# Side-chain replacements in a minibinder against a PDZ domain-containing protein

The target is a PDZ domain-containing protein from Hyphomicrobiales.

Target sequence: MQTASVGDSDTPSAQQGLRAPAIGLGLMDVTPDVRQAMNLTPNQRGALVESVNPDKTASASGIQPGDIIVAVNQAPVRNARQADQAIAQAGKSGKKSVLLLVERGDAQMFVAVPFASG

Starting binder sequence: SLAQRYKREAVDFVEELLRESRKRGLEKFARKLRRKARKYRRLPGIDEASAEFIMQLHLKLFLQALQ

Predicted structure:
Amino acid sequence: MQTASVGDSDTPSAQQGLRAPAIGLGLMDVTPDVRQAMNLTPNQRGALVESVNPDKTASASGIQPGDIIVAVNQAPVRNARQADQAIAQAGKSGKKSVLLLVERGDAQMFVAVPFASG
Amino acid sequence: SLAQRYKREAVDFVEELLRESRKRGLEKFARKLRRKARKYRRLPGIDEASAEFIMQLHLKLFLQALQ
Repeated sequence: MQTASVGDSDTPSAQQGLRAPAIGLGLMDVTPDVRQAMNLTPNQRGALVESVNPDKTASASGIQPGDIIVAVNQAPVRNARQADQAIAQAGKSGKKSVLLLVERGDAQMFVAVPFASG
Repeated sequence: SLAQRYKREAVDFVEELLRESRKRGLEKFARKLRRKARKYRRLPGIDEASAEFIMQLHLKLFLQALQ
């Protein structure tokens, strides 16, 4: 068993639970303060895209900072953790892409993001 | 980690900008924020638009907290 010395990495088994970073998104919660700062409705929920890695597939698919993910594969997400977990589940299940429902300003759009570039 | 580094630098940066905003107008505040965003765009995993978004959002949150 690989315990504390778990090798070359800090937590080797954690590699199988990859988060939204696999598609290159940094996510944060849409808090009441964020809703006010961005002039969102008081009921806005979801995961705010805080950062996009330009070398990963979410960028190539058109995701931008300021976007709000409100559903992953048609399952609503209320916060960044739910979005991270849903994206990771889709990747672990072997799907080639994940379908995001994204709000950008007044527009709502579906964005399909592949897990691998290439 | 990038998140830890960003948080530390952002807190220090906002405190400096608060001090400046008392002396000067918001224009100088915005210029300093843009210079900070340029610095962040060179970090791996963050593009220019993301760095600027992070800085602008946190500035707004900070100014709201000052009310």

All structures and binding effects described here are computed predictions, not measurements.

Mutant 1. The interaction made by A49I+S50L is predicted to lose strength against the template, meaning the best design so far, here the starting sequence. Both replacements put larger hydrophobic side chains early in binder helix 3. Neither design can be placed reliably on the target, so contacts cannot explain the loss.

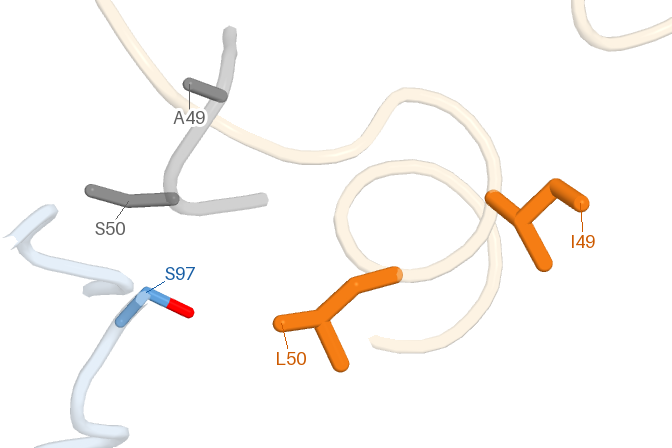
A49I+S50L near target S97, with the old binder laid onto the new pose; old side chains are gray, new ones orange and target residues blue. Only one of the repeated predictions is pictured each time, with dashes for its possible hydrogen bonds; the discussion ignores those that don't recur across predictions.

Mutant 2. One would expect F53M+L57M to bind the target more weakly than the template. Flexible methionines take over from an aromatic ring and a branched side chain one turn apart on binder helix 3. The binding mode remains uncertain, and neither replacement is kept.

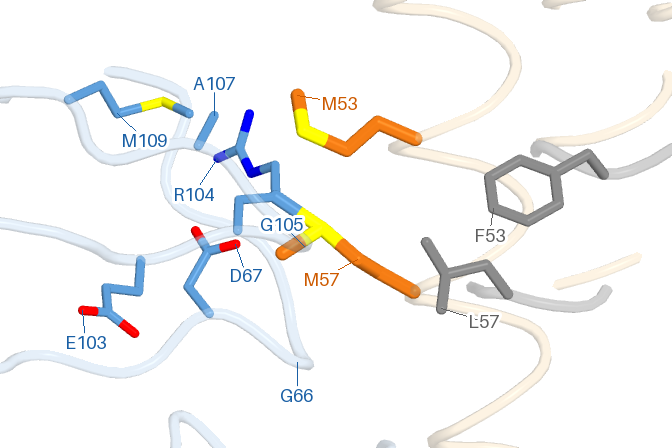
F53M+L57M near target G66, D67, R104 and M109, with the old binder laid onto the new pose.

Mutant 3. S50L+Q64S renders the binder less potent at binding in the prediction. Binder helix 3 trades a hydroxyl for a hydrophobic group near one end and shortens a polar side chain near the other. There is no dependable complex to interpret, and the template stays.

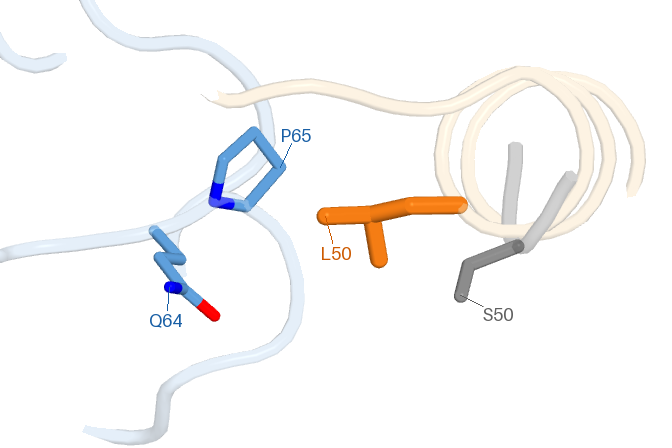
S50L near target Q64 and P65, with the old binder superposed on the new pose.

Mutant 4. For I46M+F53L, computed binding is lower than the template's. The replacements preserve hydrophobic character but alter shape, in the binder loop before helix 3 and in the helix itself. They yield no trustworthy placement and are dropped.

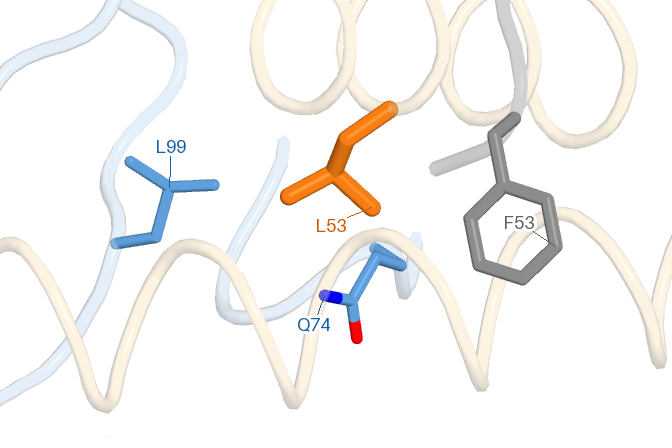
F53L near target Q74 and L99, with the old binder laid onto the new pose.

Mutant 5. The binder with D47M+S50H is predicted to underperform the template. Its loop loses a negative charge, and helix 3 gains an imidazole ring. With the docking still unsettled, the cause is unclear, and the pair is set aside.

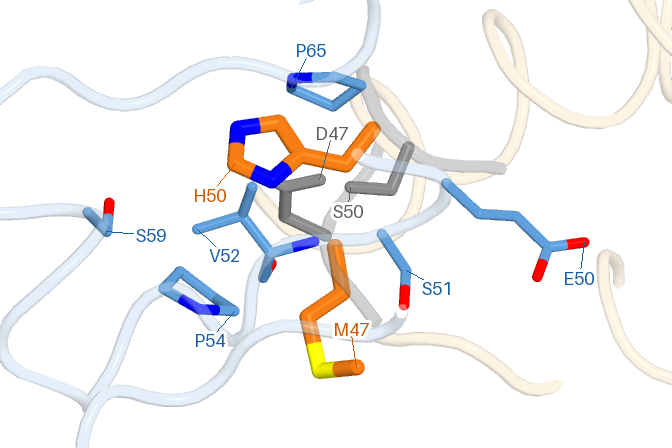
D47M+S50H with target E50, S51, V52, P54, S59 and P65.

Mutant 6. With D47F+L61A in place, modelled binding falls below the template's. The binder gains an aromatic ring in its loop and loses most of a hydrophobic side chain on helix 3. No contacts can be assigned with confidence, and both replacements are discarded.

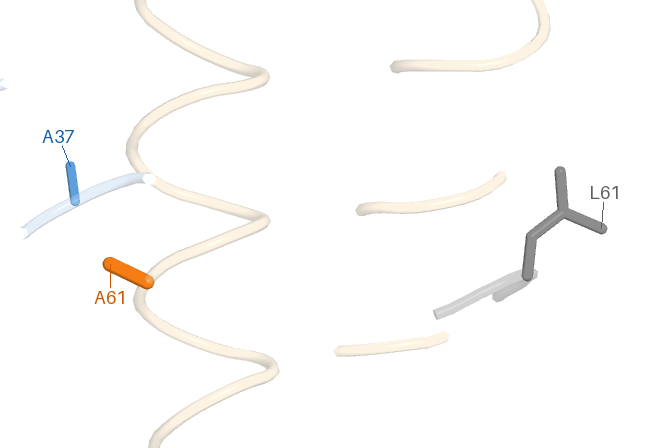
L61A near target A37, with the old binder superposed on the new pose.

Mutant 7. The interaction made by S50N+F53Y loses predicted strength against the template. The new amide and phenolic hydroxyl on binder helix 3 could form hydrogen bonds, but no reliable arrangement shows partners for them. The starting sequence remains the template.

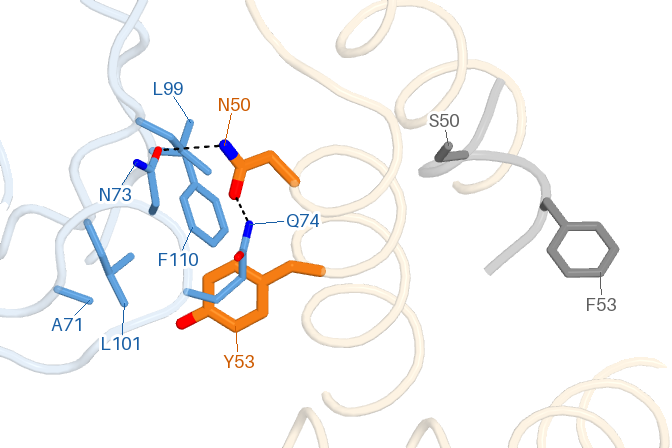
S50N+F53Y near target N73, Q74, L99 and F110, with the old binder laid onto the new pose.

Mutant 8. One would expect D47K+K60F to bind the target far more tightly than the template. A well-defined complex now appears. In the binder loop, K47 forms a backbone-to-backbone hydrogen bond with target V52, rests against target V52 and P54, and hydrogen-bonds to the backbone of target S59. On binder helix 3, F60 only grazes target A37. The loop contacts look more substantial, but backbone pairing does not require lysine, and removing a charge at binder position 60 may also matter. Neither replacement can be credited alone, and both enter the new template.

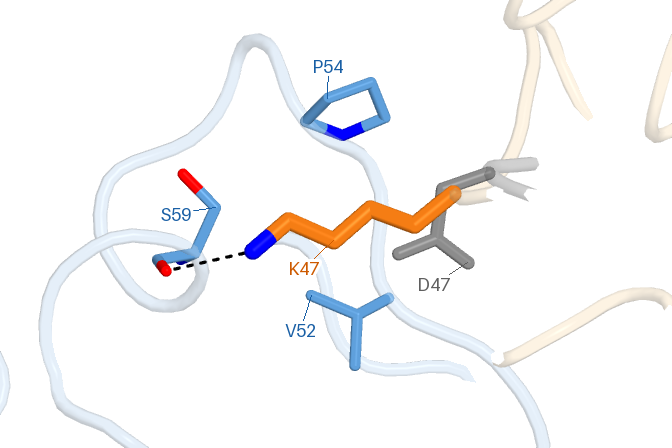
D47K with target V52, P54 and S59.

Mutant 9. G45M+Q64K is predicted to render the binder less potent at binding than the new template. In the binder loop, G45 only brushes target V52, N53 and P54, whereas M45 lies against target P54 and D55. On helix 3, binder Q64 contacts target Q36 and A37 and hydrogen-bonds to the backbone of target D33 and A37. K64 touches and hydrogen-bonds to target Q36 alone, and the salt bridge from binder K32 to target D33 also disappears. These losses may outweigh the added loop packing, and the pair is not kept.

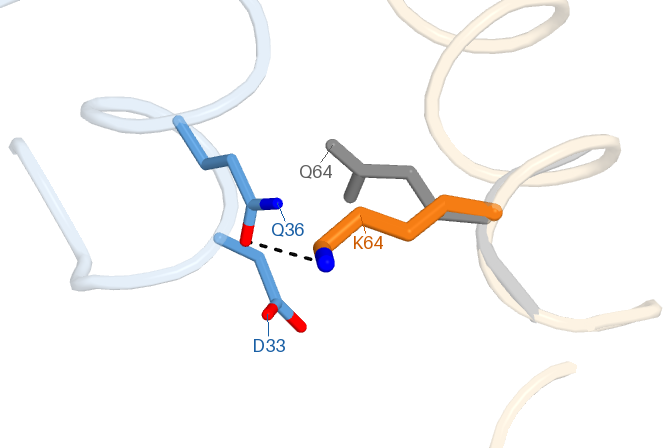
Q64K near target D33 and Q36, with the old binder laid onto the new pose.

Mutant 10. For K32R+K36Y, predicted binding is far lower. In the template, K32 and K36 on binder helix 2 form salt bridges with target D33 and E50, respectively. The mutant has no dependable placement and is dropped. Arginine retains a positive charge while tyrosine does not, so lost pairing with target E50 is a plausible cause, though it is not tested separately.

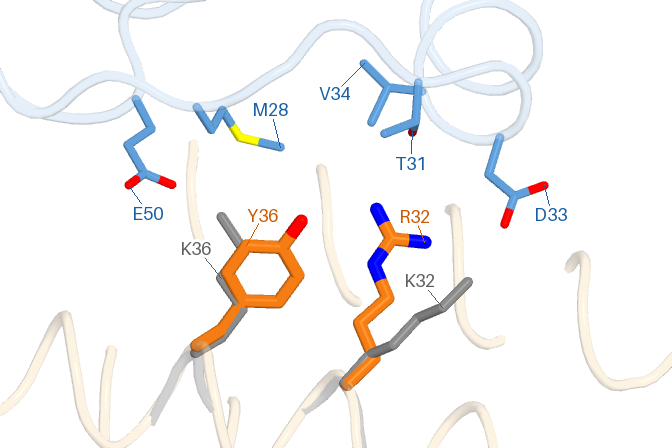
K32R+K36Y near target M28, D33 and E50, with the mutant laid onto the template's pose.

Mutant 11. The binder with L57Y+L61M is expected to underperform the template by a wide margin. On binder helix 3, L57 sits against target M28, and L61 against target D33 and A37. After replacement, the binding mode becomes uncertain. A bulky polar ring and a longer flexible chain may fit this surface less well than the compact leucines, which stay.

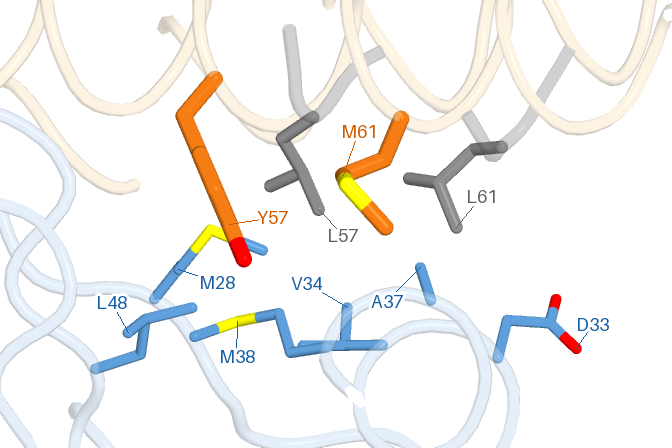
L57Y+L61M near target M28, D33 and A37, with the mutant superposed on the template's pose.

Mutant 12. With K39H+K47S in place, computed binding falls sharply. In the template, K39 on binder helix 2 hydrogen-bonds to the backbone of target L27 and forms a salt bridge with target E50, while binder K47 engages target V52, P54 and S59. The mutant cannot be positioned reliably and is discarded. Histidine, shorter and mostly neutral, probably cannot reproduce the contacts of binder K39. Serine could still pair through its backbone, so its share of the loss is unclear.

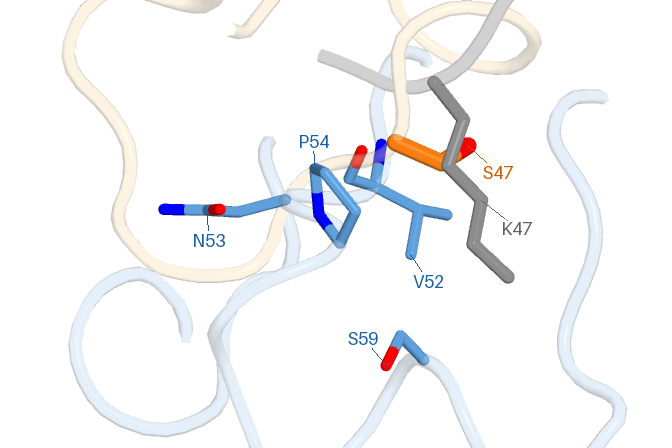
K47S near target V52, N53, P54 and S59, with the mutant laid onto the template's pose.

Mutant 13. The interaction made by L43R+F53Y is predicted to lose much of the template's strength. Binder loop residue L43 only skims target S51, but binder F53 nestles among target M38, L48, E50, P65 and G66. The mutant lacks a credible docking and is not kept. Burying a hydroxyl in this largely nonpolar site may be costly, although the new loop charge could contribute too.

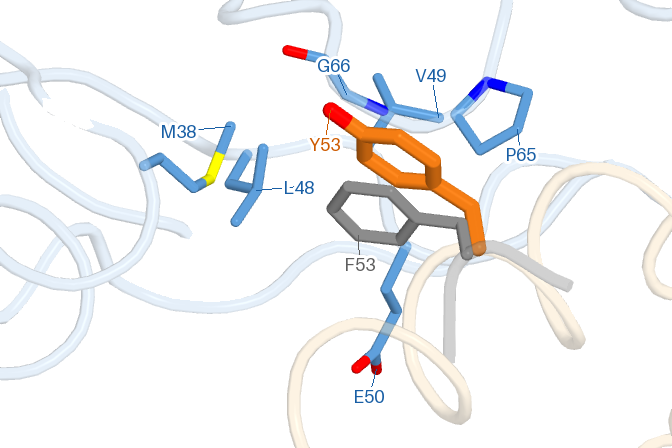
F53Y near target M38, L48, E50 and P65, with the mutant laid onto the template's pose.

Mutant 14. One would expect I46Y+A49V to bind far more weakly than the template. Before replacement, binder I46 leans on target S51 from the loop, and binder A49 meets target P65 from helix 3. Afterwards, no placement is secure. Both side chains grow, which suggests crowding where the binder approaches the target closely, and the template stands.

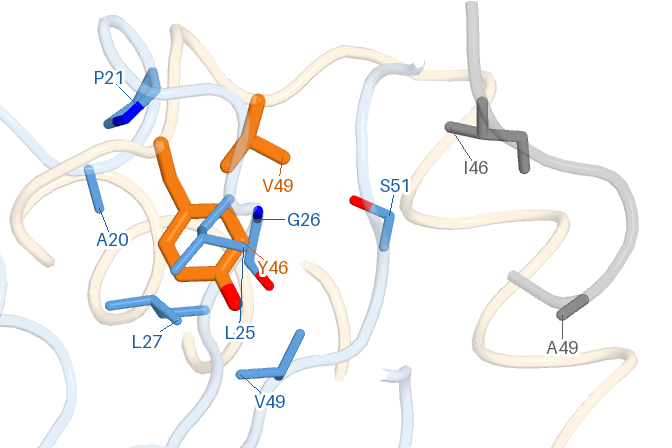
I46Y+A49V near target L27, V49 and S51, with the mutant superposed on the template's pose.

Mutant 15. A3V+F53I renders the binder far less potent at binding in the model. In the template, A3 on binder helix 1 touches target P54, and binder F53 occupies the patch around target M38 and L48. Valine may crowd the first site, while isoleucine lacks the ring's reach and flat face at the second. The mutant's orientation is too uncertain to check either idea, and it is dropped.

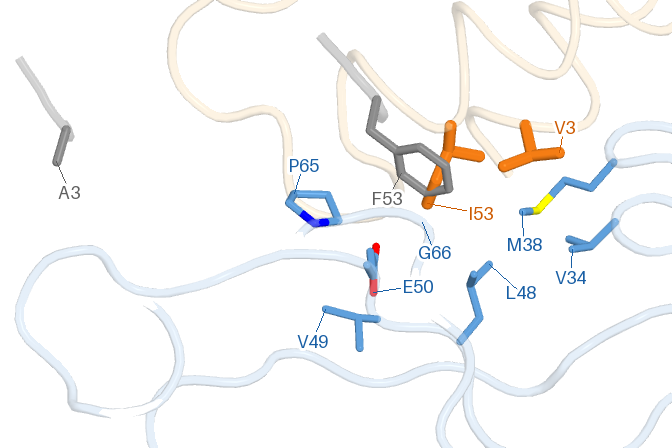
A3V+F53I with target M38, L48, E50, P65 and G66.

Mutant 16. For L43I+F53M, expected binding is far lower than the template's. Neither the light contact of binder position 43 with target S51 nor the broad packing of binder position 53 can be traced reliably in the mutant. Since the loop replacement is conservative, the result suggests that hydrophobicity alone cannot substitute for the shape of phenylalanine. The template is unchanged.

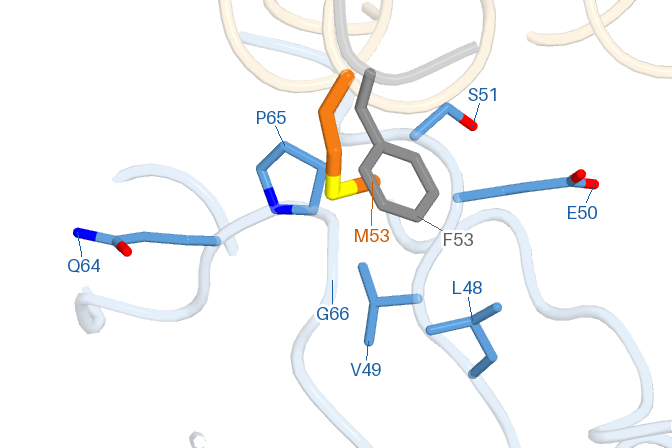
F53M near target L48, E50, P65 and G66, with the mutant laid onto the template's pose.

Mutant 17. The binder with G45M+K47D is predicted to outbind the template. Where glycine made only glancing contact, binder M45 lies along target N53, P54 and D55. Binder D47, the starting residue restored, keeps the backbone hydrogen bond with target V52 and the contact with target P54, but gives up packing against V52 and the bond to target S59. Binder S50 gains contact with target P65. Meanwhile, binder K32 loses its salt bridge to target D33, and binder I46 and Q64 stop packing against target S51 and A37, respectively. Methionine's added surface may drive the gain, but its presence in mutant 9 shows that the accompanying replacement matters. This mutant becomes the template.

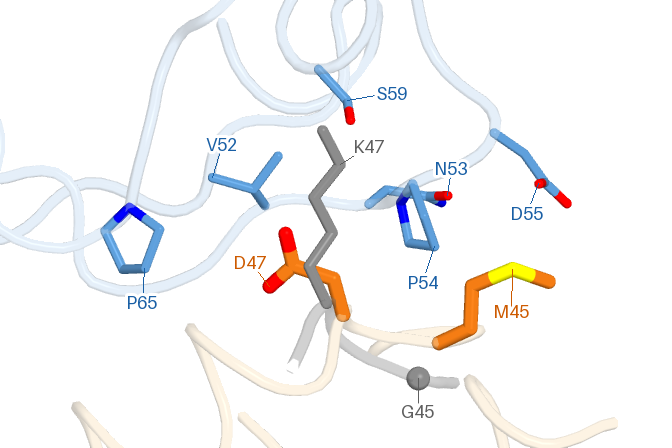
G45M+K47D with target V52, N53, P54, D55, S59 and P65.

Mutant 18. With K36N+I54R in place, predicted binding falls far below the template's. Binder N36 offers target E50 a hydrogen bond instead of a salt bridge. On binder helix 3, I54 hardly reaches target E50 and S51, whereas R54 presses against E50 and forms a salt bridge with it. Binder H58 gains a hydrogen bond to that glutamate and binder I46 regains target S51, but binder K39 loses its salt bridge to target E50. The new contacts apparently cannot make up for the lysine pairings from helix 2, and the template stays.

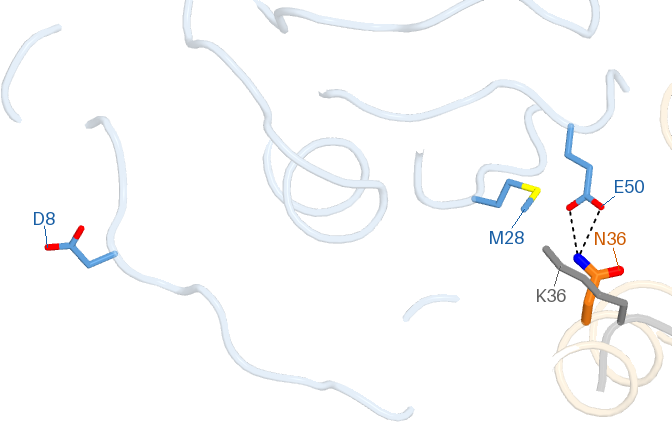
K36N with target D8, M28 and E50.

Mutant 19. The interaction made by K39E+M45G is computed to lose a great deal of strength against the template. Binder K39, which bonds to target L27 and E50, becomes an acid likely to repel that glutamate. Glycine also removes the binder side chain that covers target N53, P54 and D55. Either change could explain why the complex is no longer well defined, and neither is kept.

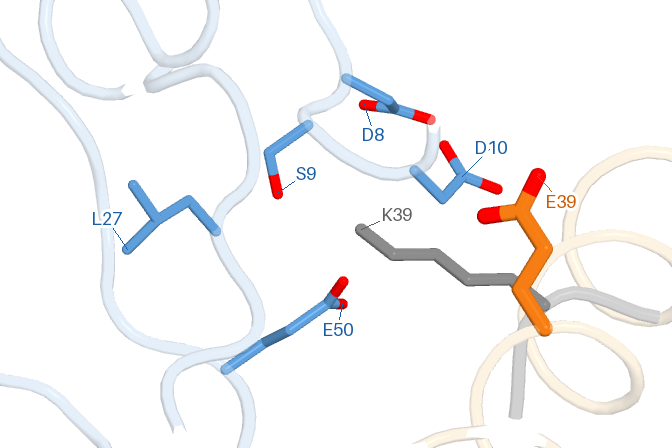
K39E near target D8, D10, L27 and E50, with the mutant laid onto the template's pose.

The best design overall is mutant 17, predicted to bind far more tightly than the starting binder. Because binder position 47 returns to aspartate, its net replacements are G45M+K60F.

Final binder sequence: SLAQRYKREAVDFVEELLRESRKRGLEKFARKLRRKARKYRRLPMIDEASAEFIMQLHLFLFLQALQ

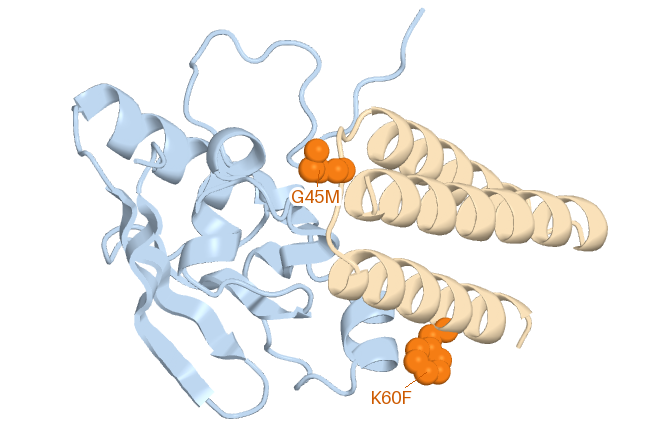
The whole final complex, with the target pale blue, the binder pale orange and the side chains of G45M+K60F as orange spheres.

The predictions favor a binder that combines closely fitted hydrophobic packing with positive charge around target E50. On binder helix 3, they favor phenylalanine at 53 against target M38, L48, E50, P65 and G66, with leucines at 57 and 61 against target M28 and D33. Binder Q64 extends this face to target Q36. Small binder residues A49 and S50 suit the approach to target P65, and the serine also hydrogen-bonds to the backbone of target V52. On binder helix 2, K36 and K39 form salt bridges with target E50, Y40 adds a hydrogen bond to it, and K39 also reaches the backbone of target L27.

Around target P54, the favored binder has methionine at 45, alanine at 3 and a backbone at 47 that pairs with target V52, which either aspartate or lysine can supply. Binder F60 is present in both improved designs, although its sparse contact does not explain a benefit.

The predictions disfavor mutants that replace binder F53, remove the positive charge at 36 or 39, enlarge the small residues at 3, 49 or 50, or exchange the leucines at 57 and 61. Every mutant carries paired replacements, so these preferences for individual positions remain inferences.